# Shaping a minibinder for holo-[acyl-carrier-protein] synthase

The target is a Nevskiaceae holo-[acyl-carrier-protein] synthase, a type of enzyme that attaches a phosphopantetheine arm to acyl carrier protein. The site spans a β-sheet face and neighboring helices, mixing nonpolar and charged side chains.

Target sequence: MKPRAPAVPAATDGVAGQLHGVGVDILRVERMERLLDRHGRRVLVKLLCAAELREVRARTNTARALAMCFAAKEAFVKALGTGFSGVGYRDAGVIREHSGRPKLIFSRSMQARLRREGIGAAHLSLSDDGGMVCAYVVLERARQPDRG

Starting binder, 79 residues: MKDEEILSAKDLRKEFRANSALHKYFQEGKFKSIRALREAAEEMLERAKKAGDDSPEKKLQIKQLEKFLKFLAELEKGH

Computed backbone of the complex, before any changes:
């Protein structure tokens, strides 16, 4: 007899694996070299959180490292969909895992904002070939229902 | 400190604004799932390869798309 409504379709209809947004940014390293030449190394402090600064300062090619961090922050903000209004460049950063894979890290305030907006996983793809840096950010919706 | 207005986040974005159609396609497409995004990226890669454009810029774009596809494939396996 019966009827047990299927538990899945109505409440979770179409939401499994849903994206919040996708961001893409492409940046020539040469442009970052010119920025560093004009303004000096204080641009690093303006743009980078402490964890990023440690990694960038250990690298041989500062402009390339900075370009990768900058492109990732831009791609993240684009994926978020709000621009940098109310968002500092140091609220999202890039570090390398043991494997060398790039990973996004977030300030406490940004983590709280992502939770409030129903954003779960944040994924980063970062490439650097021929002096052209490309960053892709994919933001997934959280699996739990939105607050509201 | 000198040059602080020039180094604002807003000014830096103006300096490095990208205008490629690829940027707009992925951002404005509002793709609903990782699978849809991967299928769109595959279509873009196929078009780029079929165009026969051997310029250094296009070869680089193809390489970057191929890396993005591997990335999306790994994400898709997690679902």
């Amino acid at each position: 007899m019966k009827p047990r409504a299927p538990a899945v379709p109505a409440a979770t209809d179409g939401v499994a694996g849903q994206l919040h947004g996708v961001g893409v940014d492409i940046l020539r390293v040469e442009r970052m070299e010119r920025l560093l030449d004009r303004h000096g190394r204080r641009v690093l402090v303006k743009l980078l959180c402490a964890a990023e600064l440690r990694e960038v300062r250990a690298r041989t090619n500062t402009a390339r490292a900075l370009a990768m961090c900058f492109a990732a922050k831009e791609a993240f903000v684009k994926a978020l969909g709000t621009g940098f209004s109310g968002v500092g460049y140091r609220d999202a950063g890039v570090i390398r895992e043991h494997s060398g894979r790039p990973k996004l890290i977030f300030s406490r305030s940004m983590q709280a904002r992502l939770r409030r907006e129903g954003i779960g996983a944040a994924h980063l793809s970062l490439s650097d070939d021929g002096g052209m840096v490309c960053a892709y950010v994919v933001l997934e919706r959280a699996r739990q229902p939105d607050r509201g | 400190m000198k040059d602080e207005e020039i180094l604002s986040a807003k000014d830096l974005r103006k300096e490095f604004r990208a205008n490629s159609a690829l940027h707009k396609y992925f951002q404005e497409g509002k793709f609903k799932s990782i699978r849809a995004l991967r299928e769109a990226a595959e279509e873009m890669l196929e078009r780029a390869k079929k165009a026969g454009d051997d310029s250094p810029e296009k070869k680089l774009q193809i390489k970057q798309l191929e890396k993005f596809l591997k990335f999306l494939a790994e994400l898709e396996k997690g679902h």

All structures here are modeled, and every statement about binding is a prediction, not a measurement. Each round makes substitutions in the parent, the best binder so far. Residues belong to the binder unless marked as the target's.

## Round 1: K2R/R13K

In the N-terminal loop, K2 sits near the like-charged target R42, and R13 rests against target E74 and F84. Predicted affinity holds steady, and the parent stays. R2 grazes target R38, while K13 has no lasting partner, suggesting that the R13 contacts contribute little.

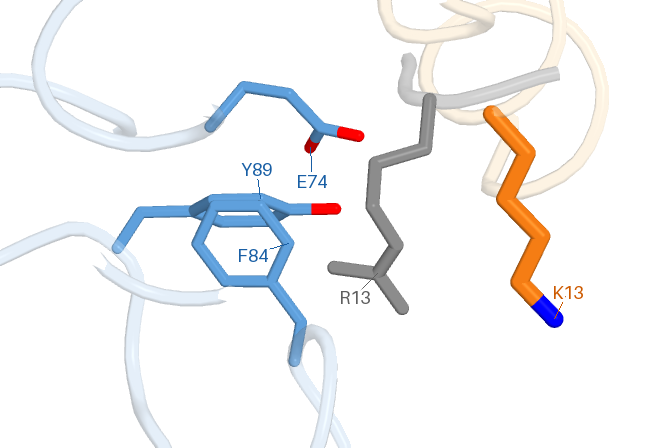
R13K with target E74, F84 and Y89; close-ups show old side chains in gray, new ones in orange and target residues in blue. Here and below, any dashes link polar atoms that lie close in one sampled model; some don't hold up in repeat predictions, and the text doesn't count them.

## Round 2: I34M/E57G

I34 in helix 2 lies against target E140; E57 in helix 3 has no regular contact. Computed binding goes down. M34 only brushes several residues, including target L19 and V138. Looser packing could be responsible, as could glycine's tendency to weaken a helix.

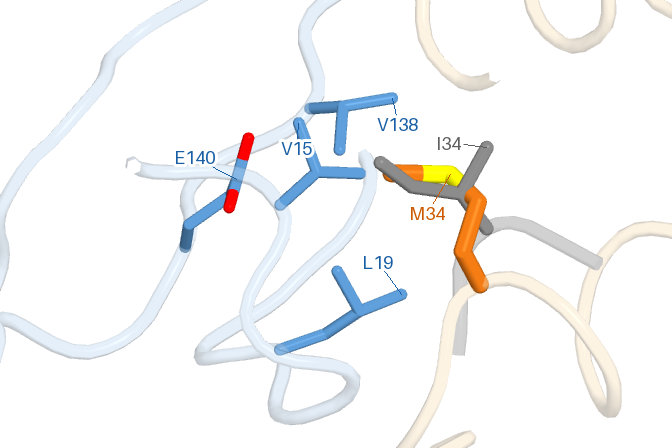
I34M with target V15, L19, V138 and E140.

## Round 3: F71I/G78E

Both positions are in helix 3, where F71 covers target strand residues H123, L124 and S125, and G78 is free. The variant is less likely to bind, by the model. The binder shifts, I71 retains only target S125, and E78 finds no partner. Isoleucine probably cannot cover as much sheet as a flat ring.

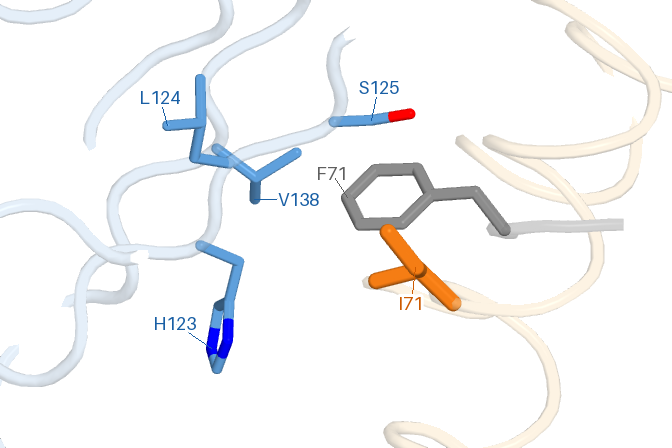
F71I with target H123, L124, S125 and V138.

## Round 4: K2Y/L37Q

K2 neighbors target R42, and L37 in helix 2 nestles against target L19 and V22. Predicted affinity falls. Y2 makes no consistent contact, and Q37 keeps only target V22. A polar amide is plausibly a poor match for this hydrophobic patch.

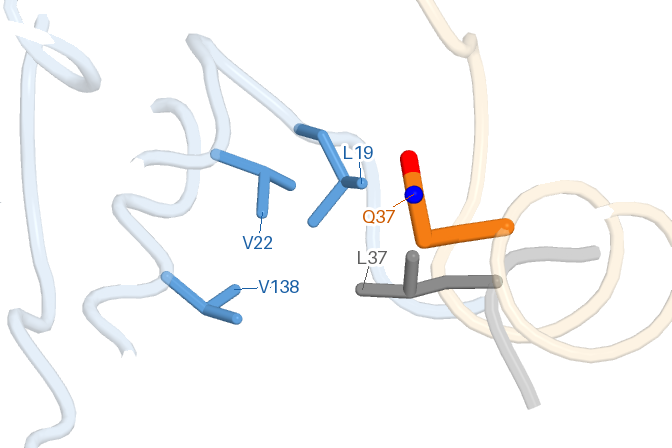
L37Q with target L19, V22 and V138.

## Round 5: A18I/F31V

A18 in helix 1 skims target I26, and loop residue F31 skims target L19. Computed binding is essentially unchanged, so the starting design remains the parent. Although the pose moves, both new side chains stay marginal, which may explain the indifference.

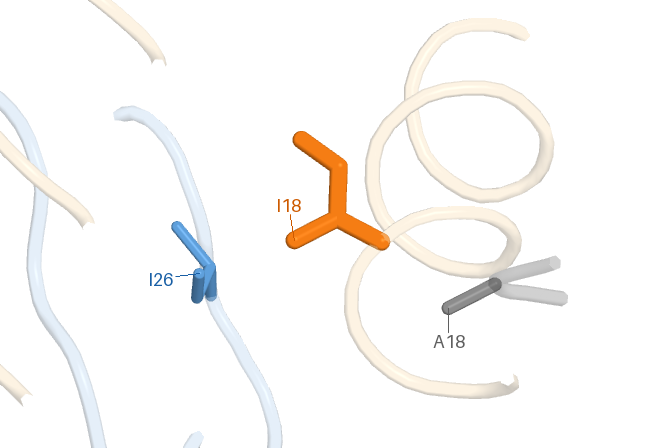
A18I with target I26, the old binder overlaid on the new pose.

## Round 6: L60V/E74D

In helix 3, L60 contacts target D129 and M132, while E74 has no steady partner. The pair is predicted to stabilize the complex and becomes the parent. V60 keeps target M132 but leaves D129, and D74 remains free. Withdrawing a nonpolar group from a carboxylate may help, but neither substitution is tested alone.

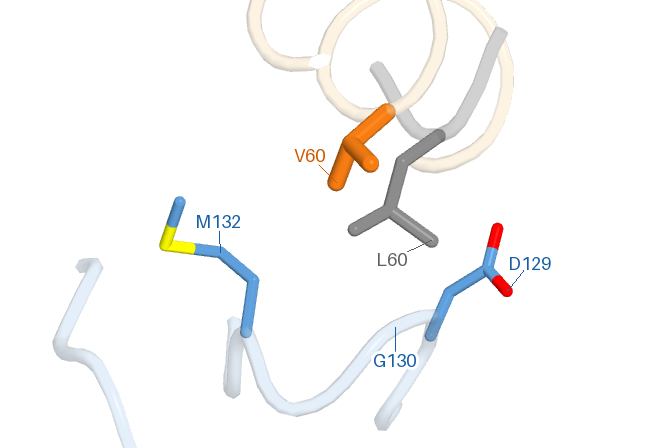
L60V with target D129, G130 and M132.

## Round 7: K2R/L37F

In this parent, K2 is unengaged and L37 meets target L19, V22 and V138. Predicted affinity falls sharply, and the model cannot place the binder reliably. Since K2R was tolerated in round 1, the likelier cause is a ring too bulky for the space at 37.

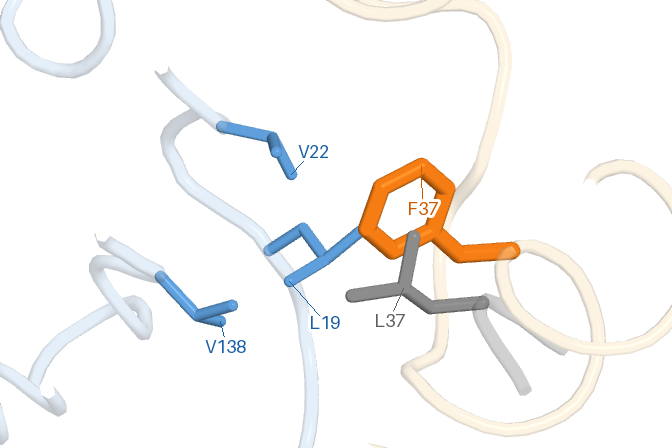
L37F with target L19, V22 and V138.

## Round 8: L37K/K67R

L37 occupies the same nonpolar patch, while K67 in helix 3 lightly touches target S127 and D128. By the model, this variant is far less likely to bind. No dependable pose emerges. Burying a charge at 37 would be costly, though R67 may contribute.

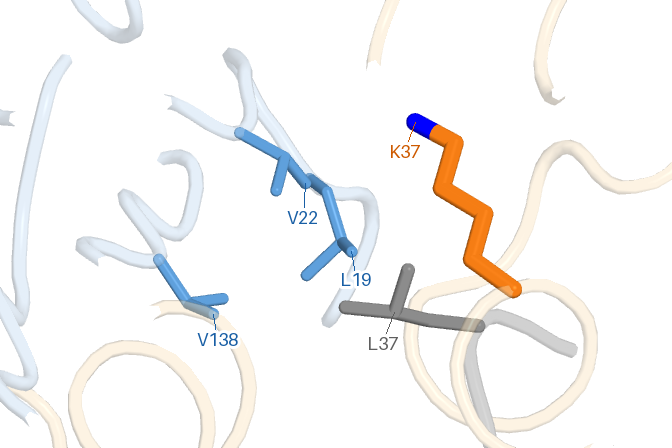
L37K with target L19, V22 and V138, the variant overlaid on the parent's pose.

## Round 9: Q27L/Q64D

Q27 in helix 1 leans on target K78. Q64 in helix 3 hydrogen-bonds to the backbone of target M132 and contacts target C134. Computed binding drops steeply, leaving the pose uncertain. Aspartate cannot donate that bond and would bring charge to a largely nonpolar surface, although L27 cannot be excluded as a cause.

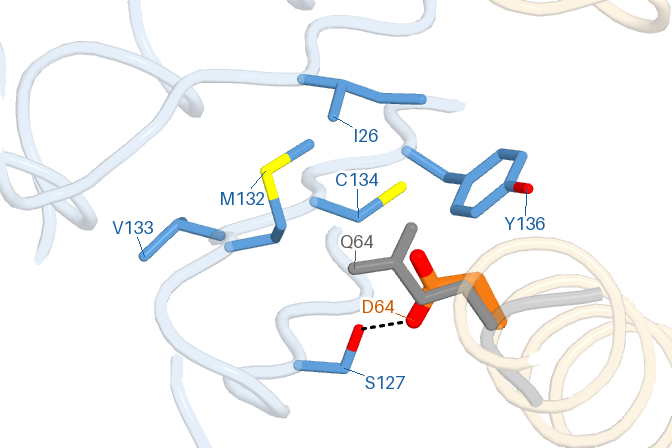
Q64D with target I26, S127, M132, V133, C134 and Y136.

## Round 10: A9N/H23L

Loop residue A9 grazes target Y89; H23 in helix 1 hydrogen-bonds to target K78 and the target V24 backbone. Predicted affinity stays level, and the parent is retained. N9 now rests on target Y89, and L23 on target V24 and I26. Hydrophobic packing may offset the lost hydrogen bonds.

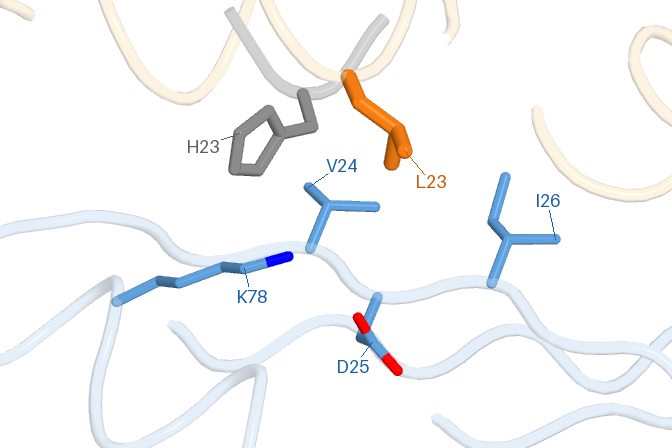
H23L with target V24, D25, I26 and K78.

## Round 11: F16K/L22M

Loop residue F16 sits among target L27, R31, M32, L35 and F70, while L22 in helix 1 just reaches target Y136. The model finds binding about as likely as before, and the parent stays. K16 leaves the cluster and M22 brushes target V24. In the shifted pose, N19 gains a hydrogen bond to the target I26 backbone, perhaps compensating.

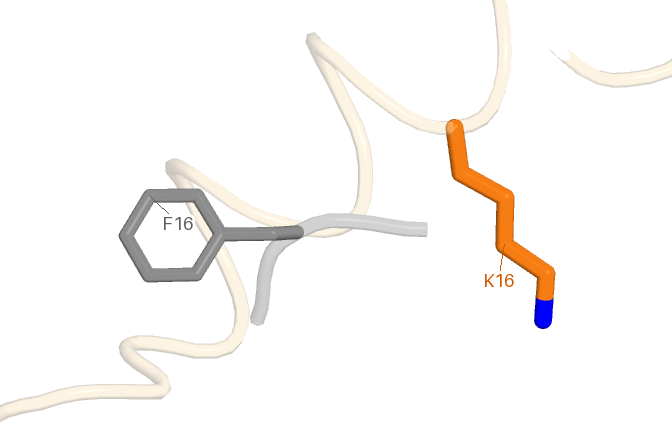
F16K, with the old binder overlaid on the new pose and no target residue near enough to draw.

## Round 12: K67T/F71Q

K67 skims target S127 and D128, and F71 lies across target H123 to S125. These substitutions are predicted to destabilize the complex severely. No convincing pose remains. Losing the ring is a plausible cause, as in round 3, but threonine may also weaken helix 3.

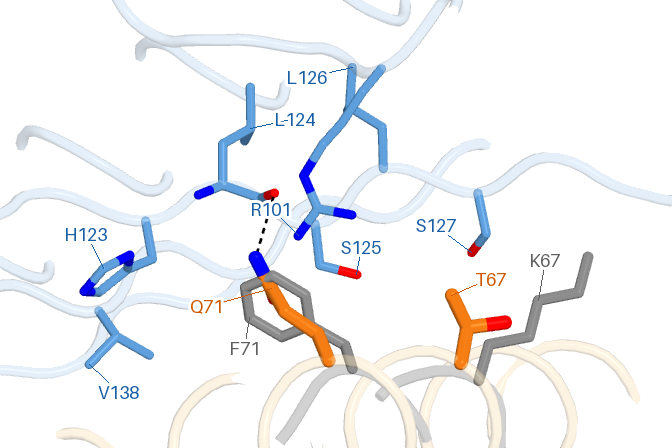
K67T/F71Q with target R101, H123 to S127 and V138.

## Round 13: F26M/F68Q

F26 in helix 1 contacts target V24 and Y136; F68 in helix 3 contacts target Y136 and V138. Computed binding goes down. Both replacements keep target Y136 but lose their valine partner. New hydrogen bonds elsewhere apparently do not repay the reduced nonpolar coverage.

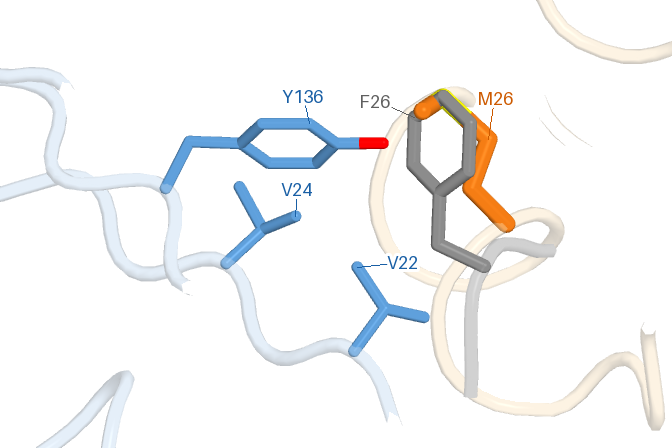
F26M with target V22, V24 and Y136.

## Round 14: Q27G/K67L

Q27 rests against target K78, and K67 makes glancing contact with target S127 and D128. Predicted affinity rises, and this variant becomes the parent. G27 and L67 only brush target V22 and S127, respectively. N19 gains a hydrogen bond to target K78 and S20 meets target I26, though F26 loses contacts. Helix 1 may be settling differently, but the credit cannot be divided.

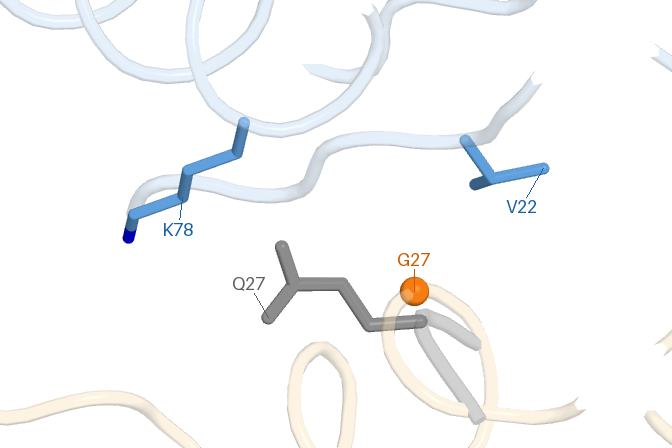
Q27G with target V22 and K78.

## Round 15: A9Q/F31V

A9 and F31 lie at the fringes of target Y89 and L19, respectively. Computed binding goes down dramatically. Q9 settles on target Y89 and V31 stays peripheral, but the pose moves, and L12 and F16 lose contacts with target L35, R31 and M32. Earlier parents tolerated both F31V and an amide at 9, so the local contacts offer no clear explanation.

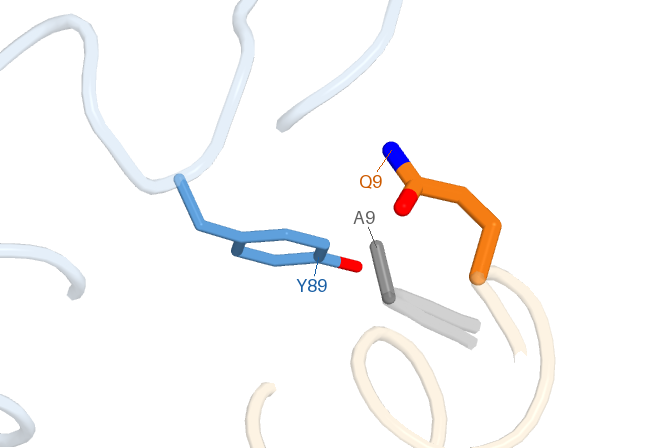
A9Q with target Y89.

## Round 16: F16Q/F68M

F16 fills the cluster around target L27 and F70, and F68 lies against target Y136. The result is much less likely to bind, by the model. Q16 disengages, M68 keeps target Y136, and the pose changes. Because F16 was expendable in round 11, losing the ring at 68, or both rings together, may be the problem.

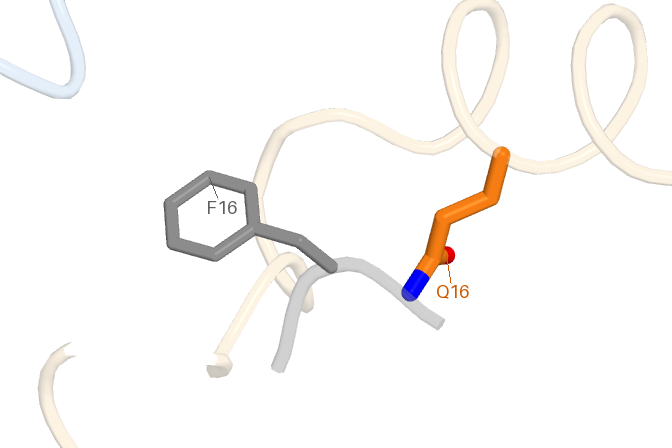
F16Q, with the old binder overlaid on the new pose and no target residue within drawing range.

## Round 17: L37Y/F68E

L37 contacts target L19 and V22, while F68 contacts target Y136. Predicted affinity plunges, with no trustworthy pose. Either substitution could be responsible: tyrosine probably crowds position 37, and glutamate puts charge on a hydrophobic stretch of sheet.

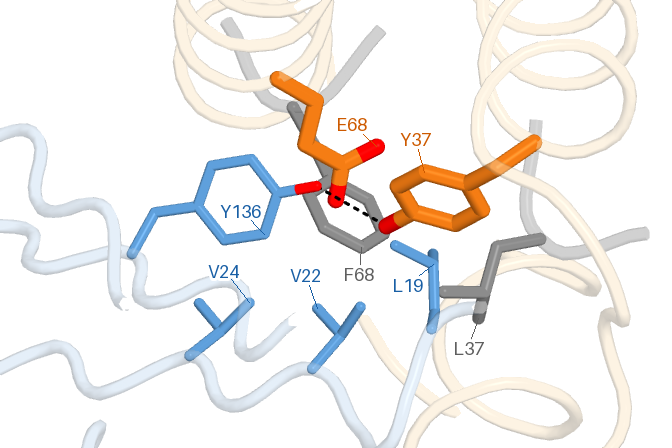
L37Y/F68E with target L19, V22, V24 and Y136.

## Round 18: L22M/Q64A

L22 grazes target V24, I26 and Y136, and Q64 has a backbone hydrogen bond with target Y136. Computed binding goes up, giving a new parent. M22 packs against target V24; A64 keeps the backbone bond and meets target I26. As the pose shifts, F16 gains target I26 and R28, and N19 bonds to the target I26 backbone. The small alanine may allow a closer fit, though M22 could share the credit.

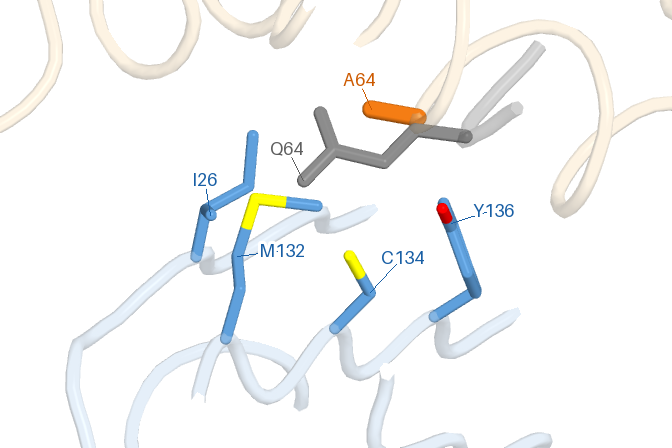
Q64A with target I26, M132, C134 and Y136.

## Round 19: N19T/Y25E

In helix 1, N19 touches target I26 and hydrogen-bonds to its backbone; Y25 has no persistent target contact. The pair is predicted to destabilize the complex greatly. T19 keeps the packing but loses the bond, and F16 releases target L27. Threonine may be too short to reach the backbone, while E25, still unengaged, could disturb the binder's fold.

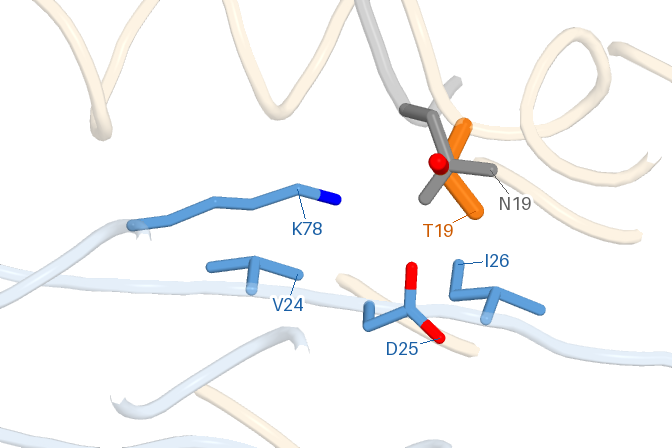
N19T with target V24, D25, I26 and K78.

## What the target wants

The best design comes from round 18 and carries L22M/Q27G/L60V/Q64A/K67L/E74D. Its predicted affinity is far above that of the start, and its interface is modeled with confidence.

Final binder: MKDEEILSAKDLRKEFRANSAMHKYFGEGKFKSIRALREAAEEMLERAKKAGDDSPEKKVQIKALELFLKFLADLEKGH

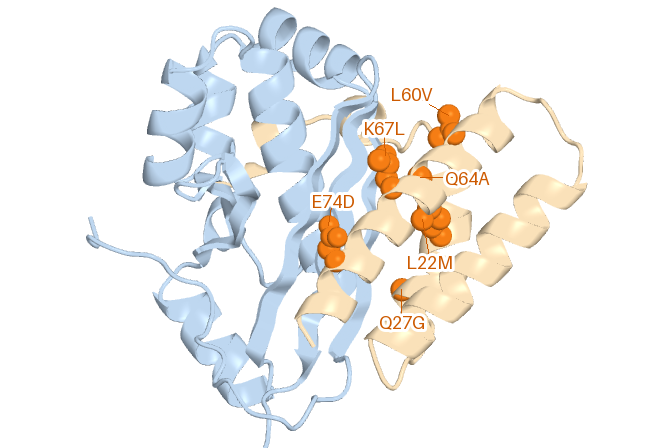
The final complex, with the target pale blue, the binder pale orange and side chains that differ from the start as orange spheres.

The predictions favor nonpolar coverage of the target's sheet, though paired substitutions make each assignment an inference. Position 37 suits leucine against target L19 and V22. Phenylalanine is preferred at 68, against target V22 and Y136, and at 71, across target H123 to S125, Y136 and V138. Compact valine and alanine at 60 and 64 fit beside target I26, with leucine at 67 over target C134 and Y136 and methionine at 22 on target V24.

Among polar contacts, the predictions favor asparagine at 19, bonding to the target I26 backbone. The final model also pairs E15 with target R28 and R31, and K63 with target D129, though these salt bridges are untested.

Variants with polar or aromatic residues at 37, aspartate at 64, or no ring at 68 or 71 all lose predicted affinity, so these are the changes to avoid.